Researcher: The target is a cupin from Corynebacterium, with this sequence: MADWTYIDGLADAHPGIEKTNYEIPRTDIKQAKPEVDLRGVTDGARVIRLAFRDGDVMPDHHAAAPILIMGQTGTVDISVEGADAPVTVTPGTGLHIGAKITHSLTALESATVTLLVLD

The starting binder is this nanobody: QVQLQESGGGLVQAGGSLRLSCAASGGTSSIAAMGWFRQAPGKEREFVAASSLVLGITYYADSVRGRFTISRDNAKNTVYLEMNSLKPEDTAVYYCAAGTDKNGLKFLPEEYDFWGQGTQVTVSS

Modelled complex:
Amino acid sequence: MADWTYIDGLADAHPGIEKTNYEIPRTDIKQAKPEVDLRGVTDGARVIRLAFRDGDVMPDHHAAAPILIMGQTGTVDISVEGADAPVTVTPGTGLHIGAKITHSLTALESATVTLLVLD
Amino acid sequence: QVQLQESGGGLVQAGGSLRLSCAASGGTSSIAAMGWFRQAPGKEREFVAASSLVLGITYYADSVRGRFTISRDNAKNTVYLEMNSLKPEDTAVYYCAAGTDKNGLKFLPEEYDFWGQGTQVTVSS
């Protein structure tokens, strides 16, 4: 195994069509969701790209291990179990969340964040 | 080919607990996520809980959050659903599902590739 790992594409935008002003109900269409993909596994971390279109939501979830969420592009709000208000994450900022703490993410614009699962 | 077998269903009084098991066999190395769905008579199959093996993430339907816990034993390729504080509304056939797509949180039945035959859970008042 190499002593280092290069991880690219962490800021790549959601490949789907940007959210537009659609007024038609989508009851029969799969709900638009962020792209969530594993970009790498390193010693002690899984590195996951989350890519959102404007208004996409990653619903409540948790990991068995602590996580670190770092902003790459755009703006997301992170709702964390037990917190009084969402935490806003932008490029150059991050949020550490303890193991098994439920959280969700809502994009306020087209955005990408890096999720590290520290296991 | 991946095969899923549920067990642990039964009759329980409201407020009670049950533990469902789902054992996977066959080409299990391709499994990226395992989860539970349920279907009550006259209703569509609905998402209950899932664990993404690849992403290390666990998630639940709002209706069961705080009452149900999904867990797994990697050595046995088995996923469990601990169901506590059961309500008559939880009465349904519970299905285990497995998916091979490594990416995303999967909430829809069509996102899962393999299914068990189901196990009945009946919660009496």
């Amino acid at each position: 195994m190499a002593d280092w790992t290069y991880i690219d594409g962490l800021a790549d935008a959601h490949p789907g069509i940007e959210k537009t002003n659609y007024e038609i109900p989508r009851t029969d269409i799969k709900q638009a969701k962020p792209e969530v993909d594993l970009r790498g596994v390193t010693d002690g971390a899984r590195v996951i790209r989350l890519a959102f279109r404007d208004g996409d939501v990653m619903p409540d979830h948790h990991a068995a291990a602590p996580i670190l969420i770092m902003g790459q592009t755009g703006t997301v709000d992170i709702s964390v179990e037990g917190a009084d208000a969402p935490v806003t994450v932008t490029p150059g900022t991050g949020l550490h969340i303890g193991a098994k703490i439920t959280h969700s993410l809502t994009a306020l614009e087209s955005a990408t964040v890096t999720l590290l699962v520290l296991d | 080919q991946v095969q899923l077998q549920e067990s642990g269903g039964g009759l329980v009084q409201a407020g009670g607990s049950l533990r469902l098991s789902c054992a996977a066999s066959g080409g299990t190395s391709s499994i990226a996520a395992m989860g539970w769905f349920r279907q009550a008579p006259g209703k569509e199959r609905e998402f209950v809980a899932a664990s993404s093996l690849v992403l290390g993430i666990t998630y639940y339907a709002d209706s069961v959050r705080g009452r149900f816990t999904i867990s797994r034993d990697n050595a046995k390729n088995t996923v469990y659903l601990e169901m506590n504080s059961l309500k008559p509304e939880d009465t349904a056939v519970y299905y285990c599902a497995a998916g091979t797509d490594k990416n995303g949180l999967k909430f829809l039945p069509e996102e899962y590739d393999f299914w068990g035959q189901g196990t009945q859970v009946t919660v009496s008042s």

How does it sit?

Modeller: The structures and binding effects here are all model predictions, and experiments might show something different. Numbering runs sequentially along each chain, without an antibody scheme.

In the binder's CDR2, V54 and L55 cover a hydrophobic patch formed by target L38 and I48, while residues 57 to 60 lie along target H61 and H62. In CDR3, G104 pairs backbones with target V36, L105 rests against target M58 and H61, and F107 meets target P59. Binder R65 and E111 form salt bridges with target D60 and K33, respectively. This is our first reference.

Researcher: Binder L55 touches target L38 and I48, and Y59 touches target H61. Is L55→Q/Y59→Q likely to hurt the interaction?

Modeller: Yes, it is predicted to hurt badly, so the reference stays. No reliable pose emerges. Glutamine probably replaces hydrophobic and aromatic packing poorly, though neither swap can be blamed alone.

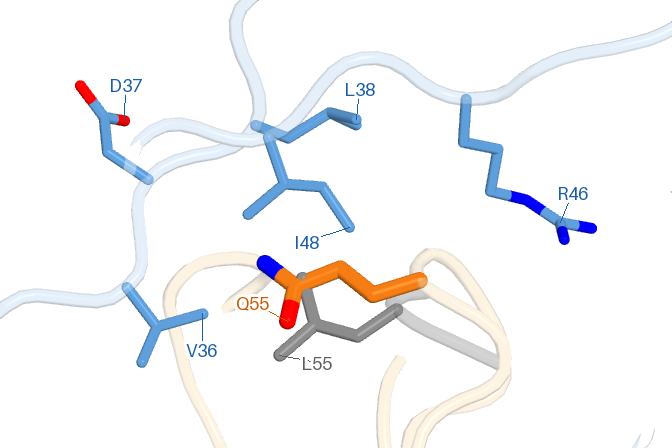
L55→Q near target V36, L38 and I48, with the old side chain gray, the new one orange and target residues blue. The close-ups each come from a single predicted structure, whose polar contacts are dashed; some don't hold up in repeat predictions, and the text doesn't count them.

Researcher: V54 leans on target L38, while L105 contacts target K33, M58 and H61. Would V54→L/L105→I hurt the binder's grip?

Modeller: Yes, modelled binding weakens. L54 gives up that packing and makes a backbone hydrogen bond to target R46. I105 keeps target K33 and M58 but loses H61. Either loss could matter.

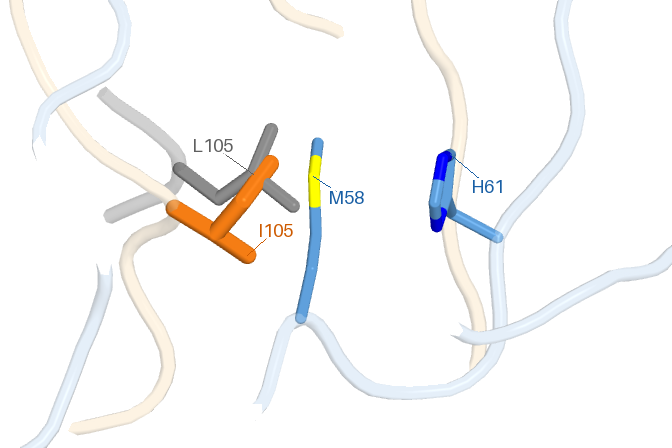
L105→I beside target M58 and H61.

Researcher: T58 lies against target H62 and pairs backbones with it. N103 touches target V36 and D37 and hydrogen-bonds to L38's backbone. After T58→S/N103→L, is binding more or less avid?

Modeller: More avid in the prediction, making this the reference. S58 keeps its contacts, while L103 has no lasting partner. The pose shifts: binder Y60 pairs backbones with target D60, L105 reaches target V36, and binder D62 no longer sits near the like-charged target D60. That rearrangement may explain the gain, but the swaps' contributions cannot be separated.

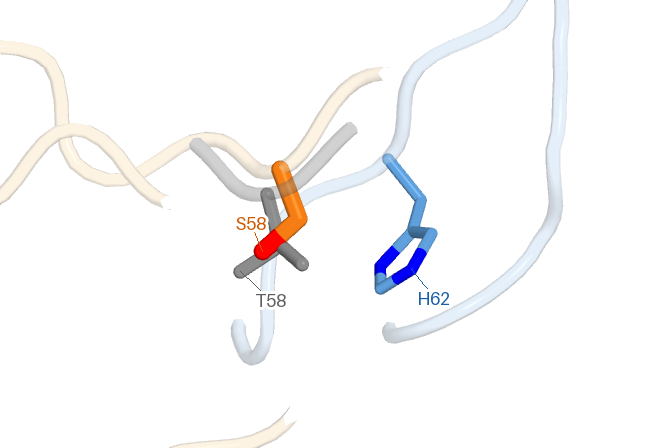
T58→S beside target H62.

Researcher: With L103 holding nothing steadily, does L103→K bind less or more avidly than the reference?

Modeller: More avidly, by the model, and K103 is carried forward. It has no persistent contact either, so the contacts don't explain this. Lysine may simply suit an exposed position better.

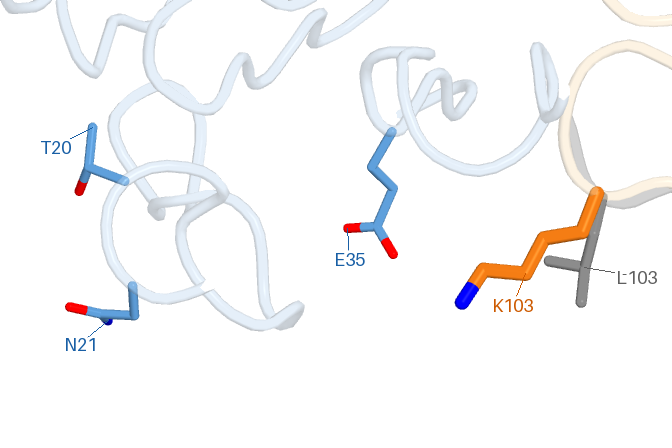
L103→K with target T20, N21 and E35.

Researcher: L55 covers target L38 and I48, and S58 holds target H62. Is L55→I/S58→N likely to hurt?

Modeller: Yes, the predicted loss is large. N58 retains its contacts, but I55 trades target L38 for V36. The pose shifts, and Y60 loses a hydrogen bond to target H62, although E111 regains its salt bridge to target K33. Isoleucine's branching near the backbone may fit poorly, or asparagine may contribute.

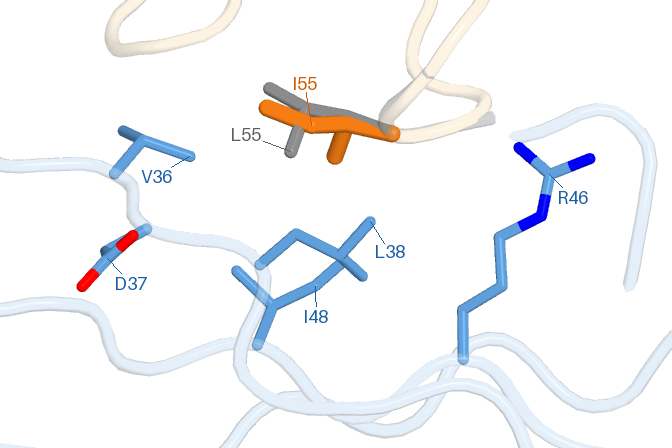
L55→I near target V36, L38 and I48.

Researcher: I57 only grazes target M58, H61, H62, A63 and V117, while F107 rests on target K33 and P59. Would I57→N/F107→K loosen the grip?

Modeller: Yes, computed binding falls sharply, leaving no dependable pose. Both swaps remove hydrophobic surface, and lysine would bring positive charge near target K33. Either could be responsible.

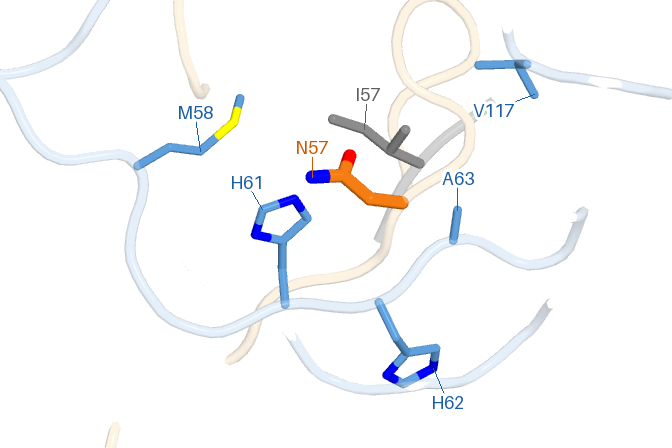
I57→N among target M58, H61, H62, A63 and V117.

Researcher: L105 now sits against target V36 and M58. After L105→M, is binding stronger or weaker?

Modeller: Much weaker, the model suggests. M105 touches target M58, P59 and H61, with a backbone hydrogen bond to K33, but leaves V36. Meanwhile L55 loses target L38, and Y60 loses its hydrogen bonds to target D60 and H62. The longer side chain seems to settle at the expense of contacts elsewhere.

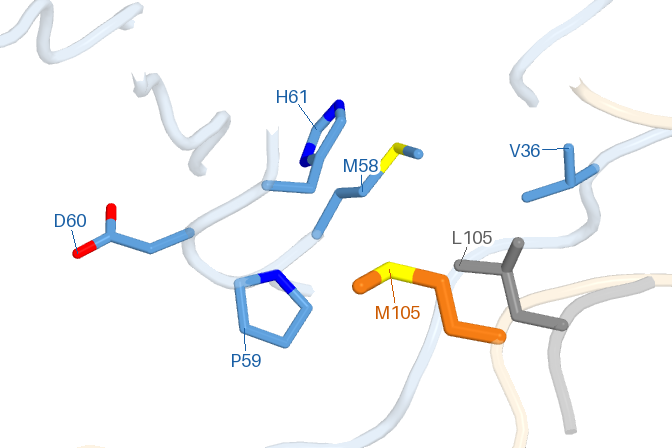
L105→M near target V36, M58, P59 and H61.

Researcher: L108 has no stable partner in the reference. Does L108→D bind less or more avidly?

Modeller: About equally, as predicted, so the swap isn't kept. D108 also stays free, which probably explains the tolerance. G104's backbone bond to target V36 disappears without evident cost.

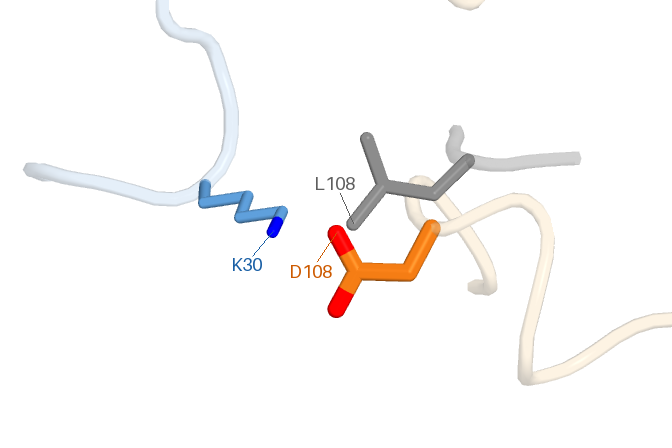
L108→D with target K30.

Researcher: L53 hydrogen-bonds through its backbone to target R46. Is L53→S likely to hurt the interaction?

Modeller: No, predicted binding stays about the same, and the reference stands. Serine keeps that bond, which presumably needs no leucine side chain, although V54 slips off target L38.

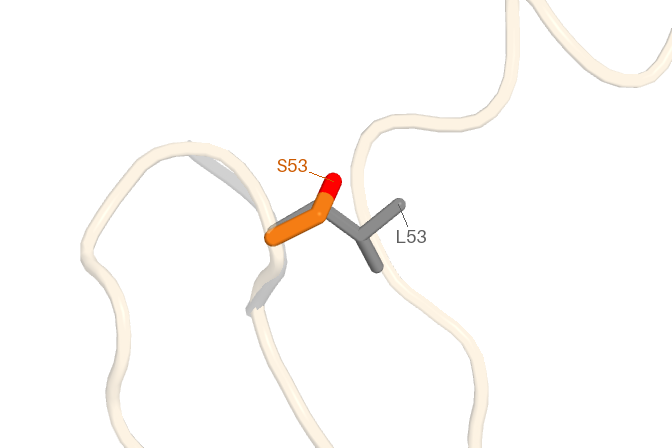
L53→S, with no target residue close enough to draw.

Researcher: S58 has both packing and a backbone bond with target H62. Would S58→G hurt the grip?

Modeller: Yes, it is expected to weaken binding greatly. The bond survives, but the packing goes. Glycine may also make this stretch too flexible to lie firmly along the target.

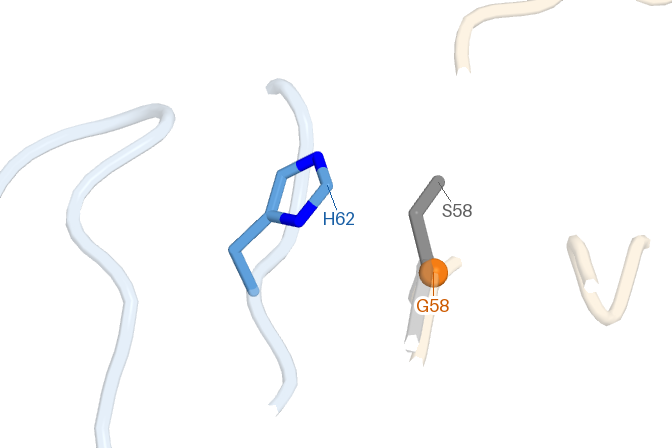
S58→G beside target H62.

Researcher: I57 still just brushes the surface around target H61. After I57→L, is binding more or less avid?

Modeller: More avid, as modelled, and this becomes the reference. L57 nestles against target I48 and H61. Leucine is the same size but branches farther from the backbone, apparently placing its bulk where it can reach both.

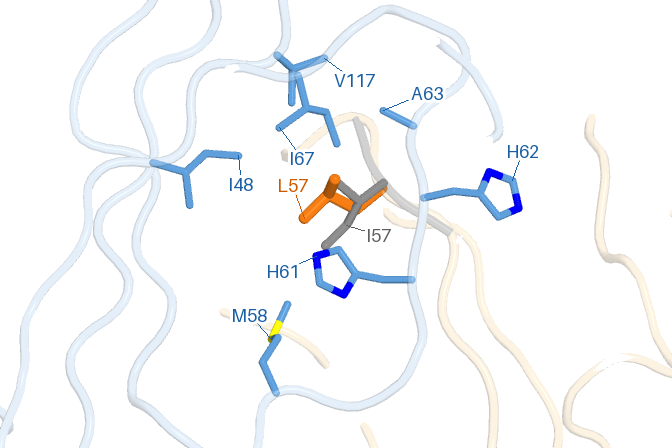
I57→L among target I48, M58, H61 and V117.

Researcher: G104 pairs backbones with target V36. Does G104→R bind less or more avidly than this reference?

Modeller: Far less avidly, by prediction. R104 loses the bond and merely skims target V36, and a new contact between L108 and target I24 doesn't compensate. Glycine probably permits a close approach or backbone shape that arginine cannot match.

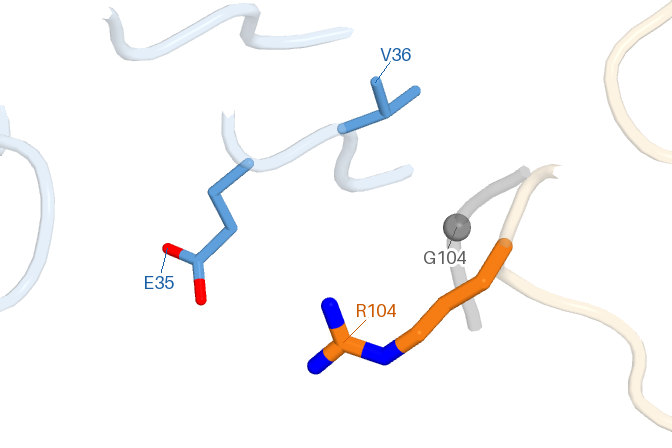
G104→R beside target E35 and V36.

Researcher: Y59 lies against target H61. Is Y59→H likely to hurt?

Modeller: Yes, computed binding weakens. H59 still meets target H61, as L105 now does, and K103 reaches target D37. However, L57 loses target I48, L105 loses target V36, and Y60 loses its backbone bond to target D60. Tyrosine's larger ring may help position its neighbours.

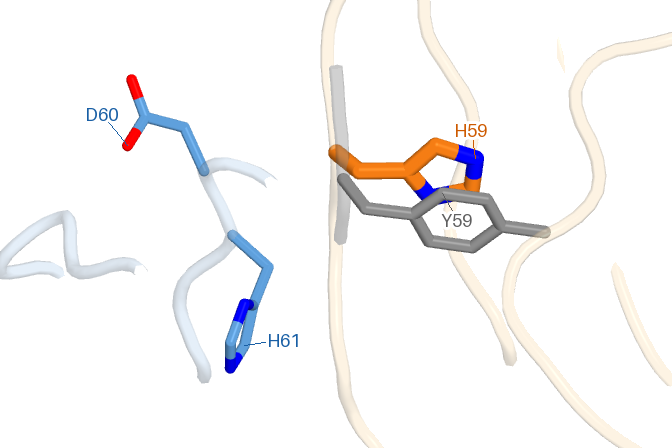
Y59→H beside target D60 and H61.

Researcher: L55 rests on target L38 and I48, whereas L108 has no firm contact. Would L55→R/L108→S hurt the grip?

Modeller: Yes, severely in the prediction, and no trustworthy pose remains. Arginine's charge on a hydrophobic patch is the likelier cause, since position 108 tolerates aspartate, but this design doesn't isolate it.

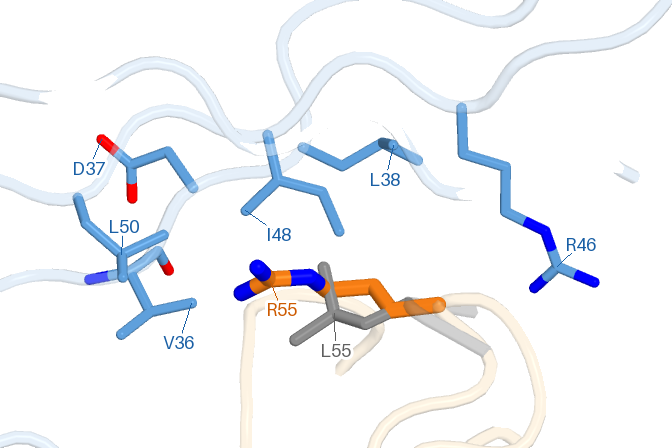
L55→R laid onto the reference pose, near target V36, L38, R46 and I48.

Researcher: Returning to G104 and its backbone bond with target V36, is binding more or less avid after G104→W?

Modeller: Much less avid, the model indicates. W104 lies against target K19, K33 and P34, and the pose shifts. K103 takes over the backbone pairing, L55 reaches target V36, and L105 bonds to target K33. Yet L57, Y60 and L105 lose their respective contacts with target I48, D60 and V36. Making room for the ring seems to displace more useful interactions.

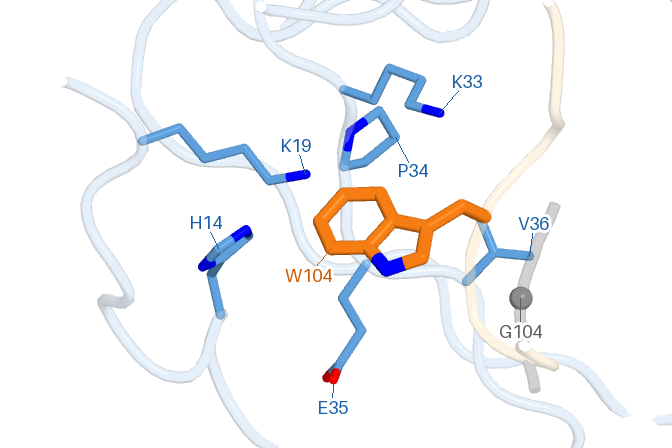
G104→W near target K19, K33, P34 and V36.

Researcher: V54's backbone bonds to target R46, and L57 touches target I48 and H61. Does V54→T/L57→E bind less or more avidly than the reference?

Modeller: Far less avidly, as computed, with no convincing pose. Burying glutamate in leucine's largely hydrophobic surroundings would probably be costly, though threonine may share the blame.

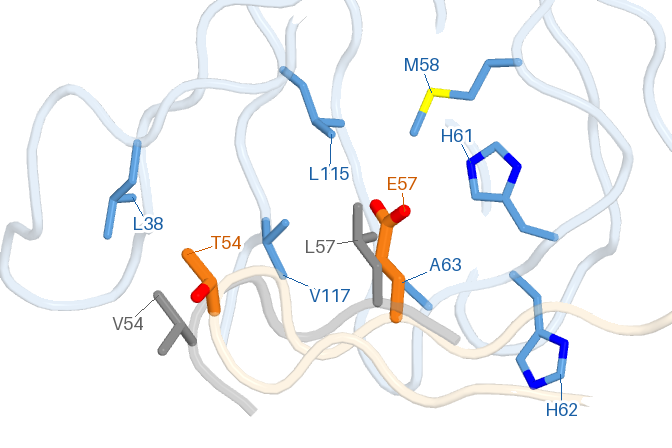
V54→T/L57→E near target L38, M58, H61, L115 and V117.

Researcher: Which design comes out best overall?

Modeller: The one carrying I57→L/T58→S/N103→K. It has a confidently modelled interface and is predicted to bind far better than the start: QVQLQESGGGLVQAGGSLRLSCAASGGTSSIAAMGWFRQAPGKEREFVAASSLVLGLSYYADSVRGRFTISRDNAKNTVYLEMNSLKPEDTAVYYCAAGTDKKGLKFLPEEYDFWGQGTQVTVSS

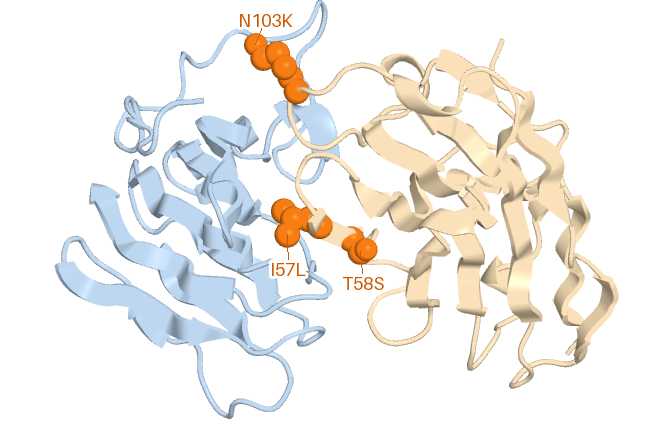
The final complex, with the target pale blue, the binder pale orange and side chains that differ from the start as orange spheres.

Researcher: What does this target want from a binder?

Modeller: The predictions favor leucine at three binder positions: 55 against target L38 and I48, 57 against target I48 and H61, and 105 against target V36 and M58. Shape appears to matter, since even isoleucine at 57 or methionine at 105 does worse.

Along the target's D60 to H62 loop, they favor serine at binder 58 and tyrosine at 59, supported by Y60's hydrogen bonds and R65's salt bridge. In CDR3, they favor lysine over leucine at 103 and glycine at 104, with F107 retained against target K33 and P59. Binder positions 53 and 108 look more forgiving.

They argue against bulk at 104 and glycine at 58. Polar or charged side chains at 55, 57 and 107 also look unfavorable, though that evidence comes only from paired swaps.